# Shaping a minibinder against a TlpA family protein

The target was a TlpA disulfide reductase family protein from Kineosporia, possibly a single domain of it: MNDASARTLRLAPALSADRWFNTPRPLTAADLDGKVVLLYAFQMLCPLCVHEATPLVNRVHRLTRDRPGIEVVGLHTVFENHEAMGPQALAGYLGSAGVRFPVGVDRHEPGHDAPVTMRRLQLIGTPSFVPVDRQGVVRDRIFGVLSEQALISRLERMQAEAG

The starting design was an 88-residue minibinder: NNNEYNRTISVVMEPYGDRTKLEFRTANRRVAEIILAVAREYKRRHGARFTASREGGKSVVRVILRDKALALDFQRDLGRAVNADIDR

Here is the predicted structure of the unmutated complex.
Amino acid sequence: MNDASARTLRLAPALSADRWFNTPRPLTAADLDGKVVLLYAFQMLCPLCVHEATPLVNRVHRLTRDRPGIEVVGLHTVFENHEAMGPQALAGYLGSAGVRFPVGVDRHEPGHDAPVTMRRLQLIGTPSFVPVDRQGVVRDRIFGVLSEQALISRLERMQAEAG
Amino acid sequence: NNNEYNRTISVVMEPYGDRTKLEFRTANRRVAEIILAVAREYKRRHGARFTASREGGKSVVRVILRDKALALDFQRDLGRAVNADIDR
Repeated sequence: MNDASARTLRLAPALSADRWFNTPRPLTAADLDGKVVLLYAFQMLCPLCVHEATPLVNRVHRLTRDRPGIEVVGLHTVFENHEAMGPQALAGYLGSAGVRFPVGVDRHEPGHDAPVTMRRLQLIGTPSFVPVDRQGVVRDRIFGVLSEQALISRLERMQAEAG
Repeated sequence: NNNEYNRTISVVMEPYGDRTKLEFRTANRRVAEIILAVAREYKRRHGARFTASREGGKSVVRVILRDKALALDFQRDLGRAVNADIDR
């Protein structure tokens, strides 16, 4: 087994999402090329997502939306309780939670409870934060919640890197 | 299943009388051990109670905590513990 290959991940081959919200057209990995990206994987019924992570990401998005080269993207990574978390329910949640960053629905395949991007990035649950550098390299996969300062500092460090 | 993300953790949080119950489910034994380590710490520090069982090929850990705030703290500490294990 090639463990070195399994540990180096890139956003472009991993991201597969549909049914986009809060964006004029579906986002692609190419639309994010050259930018520092915070990918926020969540489920609308996940307790830590609802109570802490989504409010945190709303604040981070508000603080960064006017900075060129930083993009916040949400991904609804439903791996459980699928019938309760369909696209219509998600639309209602995004409205009530005040989410204004782009959100895509992680793509499902028959025979898999976990959606495609979640599997390709080897995420273990929600919430997860996936900071991606300007070269499209996944720099981390963080399960749970970081402080606002820790999250912003990671994004700013990646933005300041030469390249 | 050891091939993909057998480290998946699902959680339900719900009222339990005047307390709060967390129910974690995972097919991964290592992940279950991490959940139990956090549960033992919360028993020691906060008087939490917990049980562990196997149901349908998954480890199920149920934790009863004083309130919702402590249940959110538990989940944050679990995240930190899981992240630390991955980084090793």

The site combined a helical patch on the target (Pro47, Leu48, His51, Glu52) with loops carrying Phe79, Glu80, Ile124 and Phe143. The binder's first strand and the loop before it supplied hydrogen bonds, from Ile9 to the target's Ile124 backbone and from Ser10 to its Glu80. The binder's second helix ran from the helical patch across to Phe143.

All structures were computed rather than measured, as was each judgment of whether a mutation strengthened, weakened or preserved binding. Each variant was compared with the reference, the best design up to that point.

## 1. Leu72→Asn/Gln75→Val/Gly79→Tyr

In the binder's second helix, Leu72 rested on target Leu48 and His51, Gln75 lay against Leu48, and Gly79 grazed Phe143 and Gly144. Engineered into the reference, these mutations greatly loosened predicted binding.

Val75 and Tyr79 both reached target Phe143, but the binder shifted, Asn72 found no steady partner, and the first strand lost its contacts with target Pro47 and Glu80. The new packing apparently could not compensate.

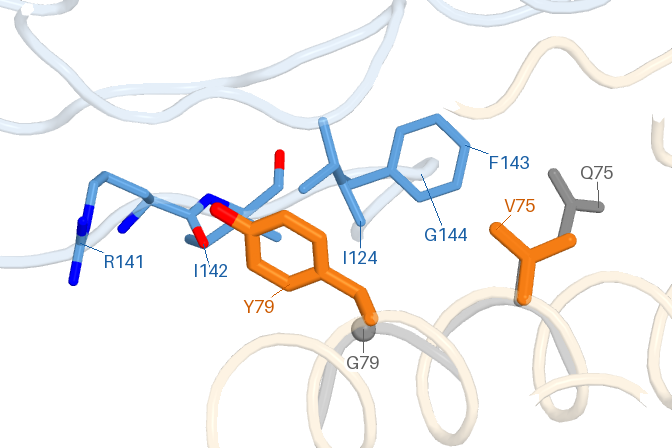
Gly79→Tyr/Gln75→Val near target Ile124, Arg141 and Phe143, with the old binder laid onto the new pose (old side chains gray, new ones orange, target residues blue). The close-ups each come from a single predicted structure, whose polar contacts are dashed; the description keeps to bonds found in a majority of the models.

## 2. Gly79→Glu

Binder Gly79, which skimmed target Phe143 and Gly144, was next changed alone. The variant was predicted to bind less avidly than the reference.

In a shifted pose, Glu79 hydrogen-bonded to the backbone of target Ile142 and Phe143 but sat near the like charge of Asp140. Repulsion may have contributed, though the shift with both tyrosine and glutamate suggested limited room here.

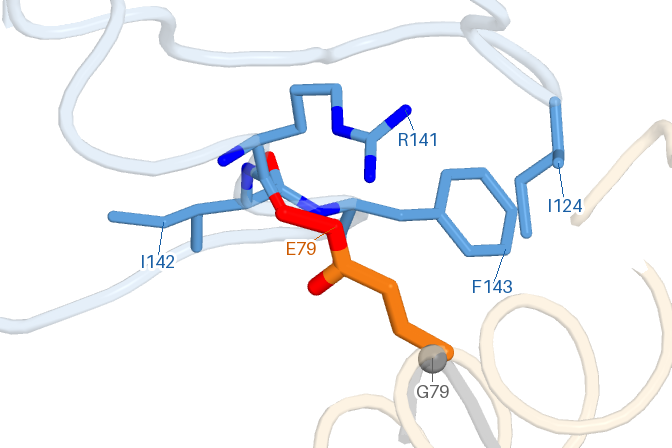
Gly79→Glu near target Arg141, Ile142 and Phe143, with the old binder laid onto the new pose.

## 3. Met13→Ile

Met13, on the binder's first strand, lay against target Pro47. In the mutant, computed binding was enhanced, and it became the reference.

Ile13 contacted target Leu48 instead. As the binder resettled, its Val11 and Gln75 met target Phe143, and its Lys68 formed a salt bridge with Glu52. The β-branched isoleucine suits a strand and probably favored this seating against the nonpolar leucine.

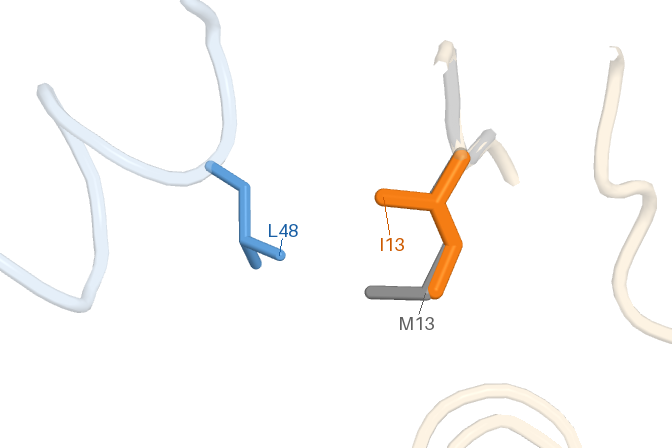
Met13→Ile beside target Leu48, with the old binder laid onto the new pose.

## 4. Asp87→Met

At the end of the binder's second helix, Asp87 paired with target Arg141 and leaned on target Arg7, to which its backbone hydrogen-bonded. Introducing methionine sharply weakened modelled binding.

The pose changed, leaving Met87 on target Pro47 and Leu48, a different part of the site. Losing the arginine contacts probably unmoored the helix end.

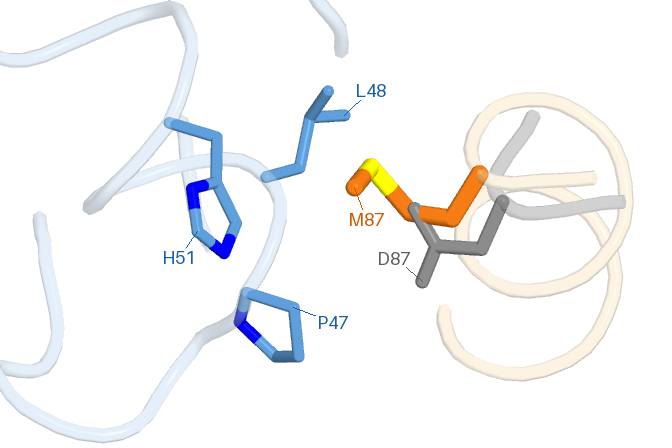
Asp87→Met near target Pro47, Leu48 and His51, with the old binder laid onto the new pose.

## 5. Asn2→Glu/Ile9→Leu/Asp87→Ile

Binder Asn2 had no steady partner, Ile9 engaged target Ile124 and Phe143, and Asp87 held the two target arginines. This variant was expected to bind far less avidly than the reference.

Leu9 kept the backbone pairing and Glu2 stayed free, but Ile87 lost both arginines, and the bond from Ser10 to target Glu80 disappeared. Those polar losses were plausible causes, though no mutation was isolated.

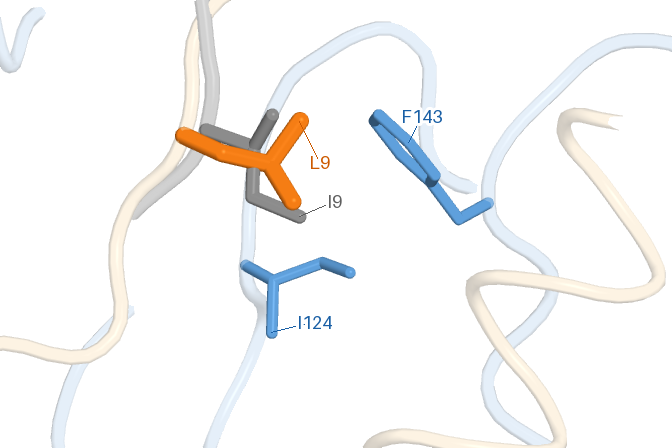
Ile9→Leu beside target Ile124 and Phe143.

## 6. Ile86→Val

Binder Ile86 sat against target Gln122. With valine there, predicted binding was diminished.

Val86 still touched Gln122, so the contacts offered no clear explanation for the cost of removing one carbon.

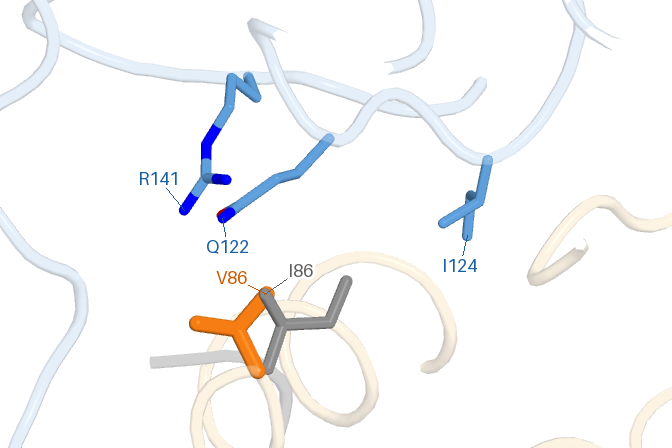
Ile86→Val with target Gln122, Ile124 and Arg141.

## 7. Arg7→Leu/Leu72→His/Asp87→Ser

The binder's own Arg7 brushed target Ile124, its Leu72 covered Leu48, and its Asp87 engaged target Arg7 and Arg141. Together, the mutations loosened computed binding.

Leu7 remained peripheral, His72 exchanged nonpolar packing for a hydrogen bond to target Glu52, and Ser87 scarcely reached target Arg7. Either of the last two changes could have been responsible.

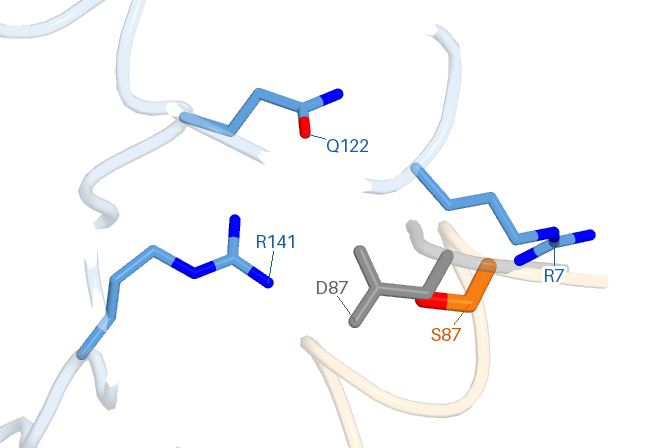
Asp87→Ser with target Arg7, Gln122 and Arg141.

## 8. Asp87→Tyr

Binder Asp87, bridging target Arg7 and Arg141, was replaced by an aromatic residue. The variant was predicted to bind much less avidly than the reference.

Tyr87 lay against Arg141 and hydrogen-bonded to it, but the binder moved and released target Arg7. Contact with Arg141 alone seemed insufficient to hold this end in place.

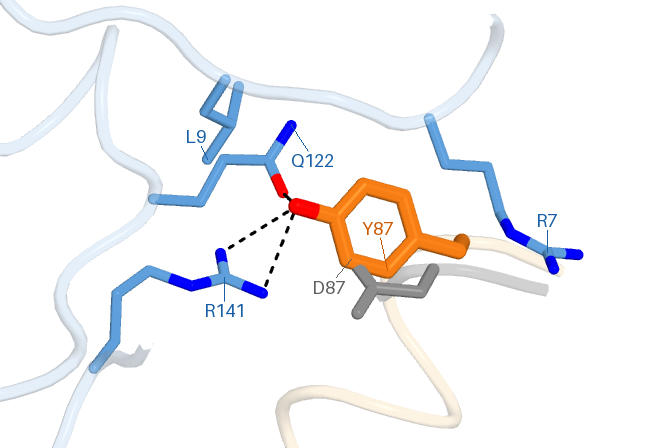
Asp87→Tyr with target Arg7, Leu9, Gln122 and Arg141.

## 9. Leu72→Phe/Gln75→Arg/Asn83→Leu

Along the binder's second helix, Leu72 touched target Leu48, Gln75 covered Phe143 and Gly144, and Asn83 hydrogen-bonded to the Arg141 backbone. Modelled binding of the mutant was greatly diminished.

The binder could not be placed reliably, so there were no new contacts to interpret. Added bulk and the removal of a hydrogen-bonding side chain were only possible explanations.

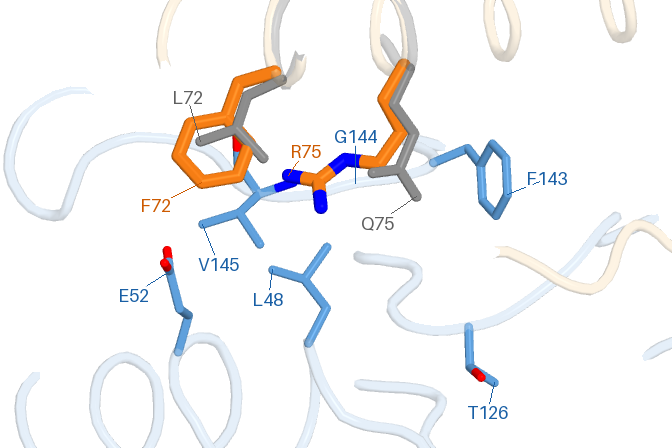
Gln75→Arg/Leu72→Phe laid onto the earlier design's pose, near target Leu48, Glu52, Phe143 and Val145.

## 10. Arg7→Gly/Val11→Ile/Asn83→Asp

Binder Arg7 grazed target Ile124, Val11 rested on Phe143, and Asn83 bonded to the Arg141 backbone. Built into the reference, the mutations weakened predicted binding.

Salt bridges formed from Asp83 to target Arg141 and from binder Glu4 to target Arg119. However, position 83 lost its hydrogen bond to the backbone, and Ile11 only skimmed Phexx. Exposed ion pairs often contribute little, and these may not have repaid the loss of close fit.

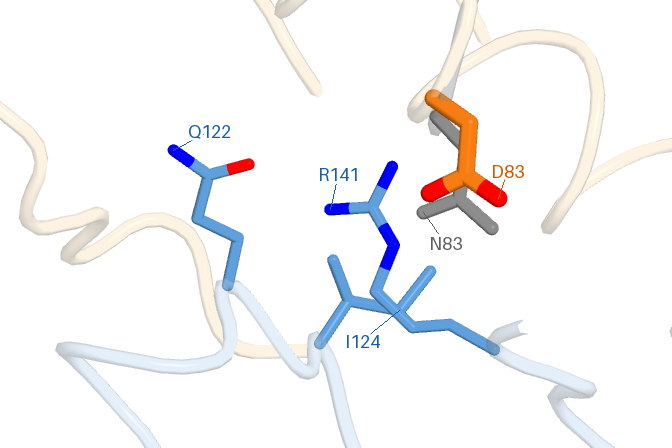
Asn83→Asp with target Gln122, Ile124 and Arg141.

## 11. Ile86→Lys/Asp87→Glu/Arg88→Ile

At the binder's C-terminus, Ile86 touched target Gln122, Asp87 held both arginines, and Arg88 brushed target Arg7. The variant was expected to bind far less avidly than the reference.

Ile88 found target Ile124 in a shifted pose, but Lys86 and Glu87 had no stable partners, and Lys68 lost its salt bridge to target Glu52. Keeping a negative charge at position 87 was apparently not enough in this setting.

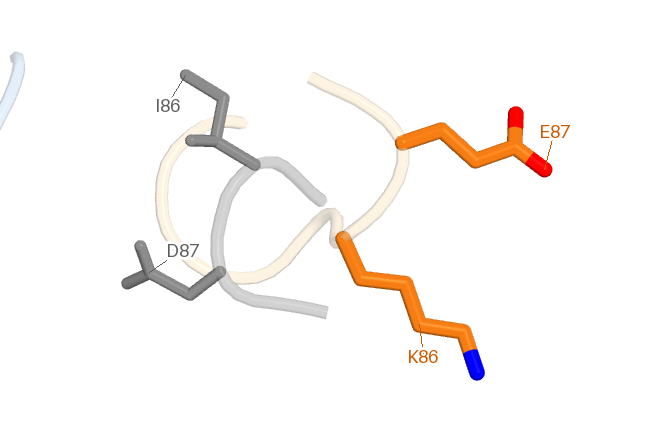
Asp87→Glu/Ile86→Lys, with the old binder laid onto the new pose and no target residues drawn.

## 12. Val11→Ala/Arg76→Asn/Asn83→Tyr

Binder Val11 contacted target Phe143, while Arg76 and Asn83 hydrogen-bonded to the target backbone at Val145 and Arg141, respectively. Predicted binding was enhanced, and this mutant, still carrying Ile13, became the reference.

Asn76 bonded to the backbone of both Phe143 and Val145. Tyr83 lay against target Ile124 and Arg141 and bonded to the Ile124 backbone. Ala11 largely withdrew from Phe143, while binder Leu72 gained contact with Val145. The short amide and the aromatic ring plausibly seated the helix more snugly, although the credit could not be divided among the mutations.

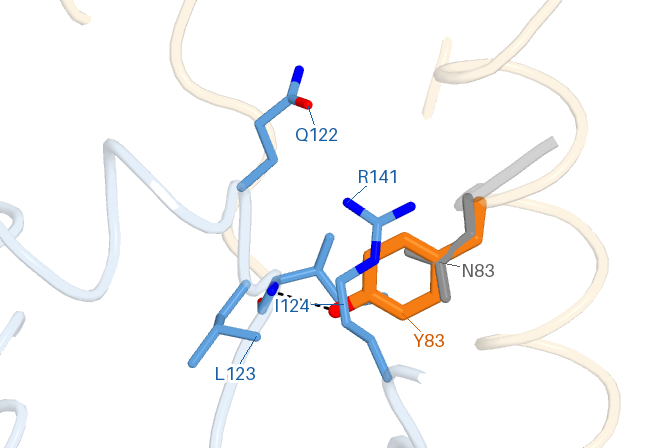
Asn83→Tyr with target Gln122, Leu123, Ile124 and Arg141.

## 13. Arg7→His/Lys68→Arg/Leu78→Ile

Binder Arg7 and Leu78 lightly touched target Ile124 and Phe143, respectively, and Lys68 paired with Glu52. The mutations roughly preserved computed binding and were not carried forward.

Arg68 retained the salt bridge, suggesting that either positive side chain would serve. Ile78 settled on Phe143, and binder Tyr5 gained hydrogen bonds to the backbone of target Gln122 and Leu123, without evident net benefit.

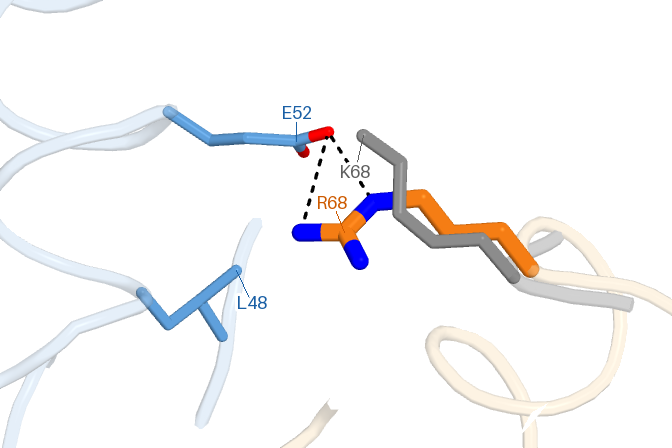
Lys68→Arg with target Leu48 and Glu52.

## 14. Thr8→Val/Ser10→Pro/Asp87→Ser

Binder Thr8 rested on target Phe79, Ser10 bonded to Glu80, and Asp87 engaged the arginine pair. The variant was predicted to bind less avidly than the reference.

Val8 added contact with target Met118, but Pro10, lacking both a hydroxyl and a backbone NH, gave up the Glu80 bond, and Ser87 disengaged. The polar losses probably outweighed the added packing.

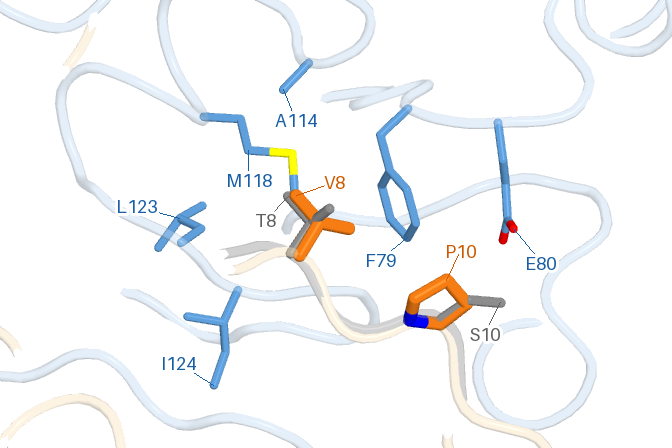
Thr8→Val/Ser10→Pro near target Phe79, Glu80, Met118 and Ile124.

## 15. Phe24→Ser/Tyr83→Phe/Asp87→Lys

Phe24, on the binder's second strand, grazed target Phe143; Tyr83 engaged Ile124 and Arg141; and Asp87 held target Arg7 and Arg141. Modelled binding of the mutant was about preserved, and the reference stayed unchanged.

Ser24 made no steady contact, and Phe83 kept the ring packing without the hydrogen bond. Lys87 lost the salt bridge but, unlike the earlier replacements, kept its backbone bond to target Arg7. That bond may therefore matter more than charge, though new contacts from binder Tyr5 to target Gln122 and Leu123 could have offset a loss.

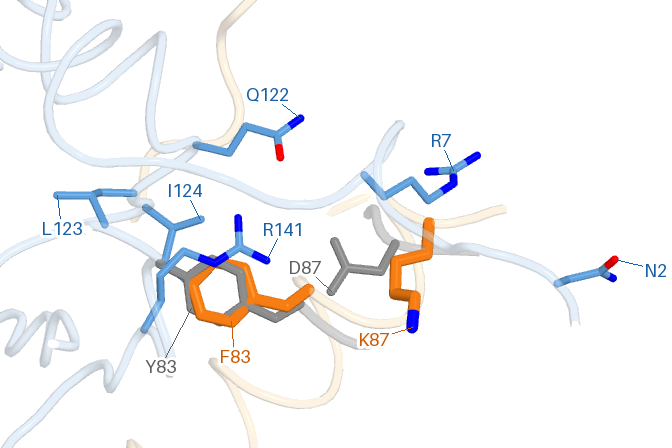
Tyr83→Phe/Asp87→Lys near target Arg7, Gln122, Ile124 and Arg141.

## 16. Ile9→Phe/Leu72→Phe/Gln75→Arg

Binder Ile9 engaged target Ile124 and Phe143, Leu72 touched Leu48 and Val145, and Gln75 covered Phe143 and Gly144. Engineered into the reference, the mutations greatly loosened predicted binding.

All the larger side chains found partners, with Arg75 bonding to the backbone of target Pro127 and Phe143. Yet binder Ser10 lost its bond to Glu80, and Asn76 its bond to Phe143. The extra bulk may have pried these apart.

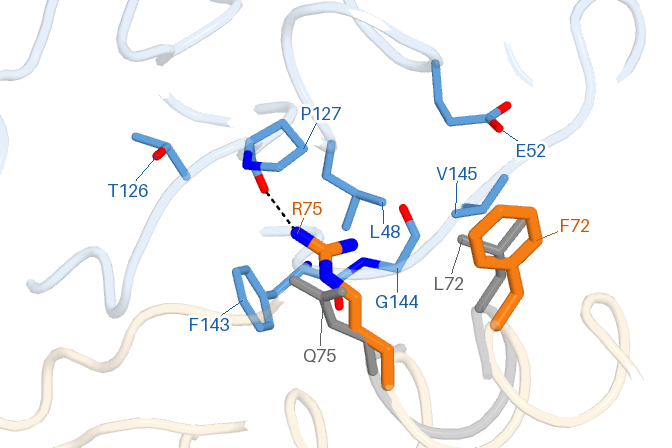
Gln75→Arg/Leu72→Phe near target Leu48, Glu52, Pro127, Phe143 and Val145.

## The final design and what the target favors

The best design was variant 12, which carried Val11→Ala/Met13→Ile/Arg76→Asn/Asn83→Tyr relative to the start. It was predicted to bind far better than the starting design, with a confidently modelled interface.

Its sequence was: NNNEYNRTISAVIEPYGDRTKLEFRTANRRVAEIILAVAREYKRRHGARFTASREGGKSVVRVILRDKALALDFQNDLGRAVYADIDR

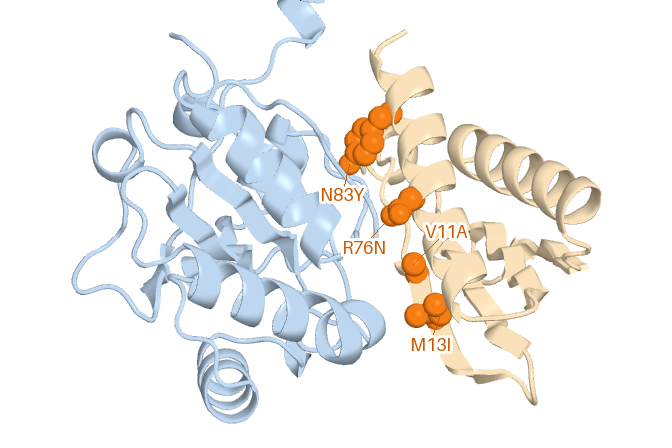
The whole final complex, with the target pale blue, the binder pale orange and side chains that differ from the start as orange spheres.

The predictions favored a binder that gripped the backbone of the target's loops. Binder Ile9 paired with target Ile124, a short amide at position 76 reached Phe143 and Val145, and an aromatic ring at 83 covered Ile124 and Arg141, its hydroxyl possibly dispensable. Medium-sized aliphatic side chains at binder positions 13 and 72 suited target Leu48, with glutamine at 75 lying over Phe143 and Gly144.

Around this core, the models favored serine at binder position 10 for target Glu80, a positive side chain at 68 for Glu52, and isoleucine over valine at 86. Position 87 did best when its backbone stayed bonded to target Arg7, as with aspartate or, in one combination, lysine.

They disfavored variants that put tyrosine or glutamate in place of binder Gly79, enlarged positions 72 and 75 together, or placed hydrophobic residues or serine at 87. New contacts generally did not improve predicted binding when they came at the expense of the hydrogen bonds to target Glu80 or Arg7.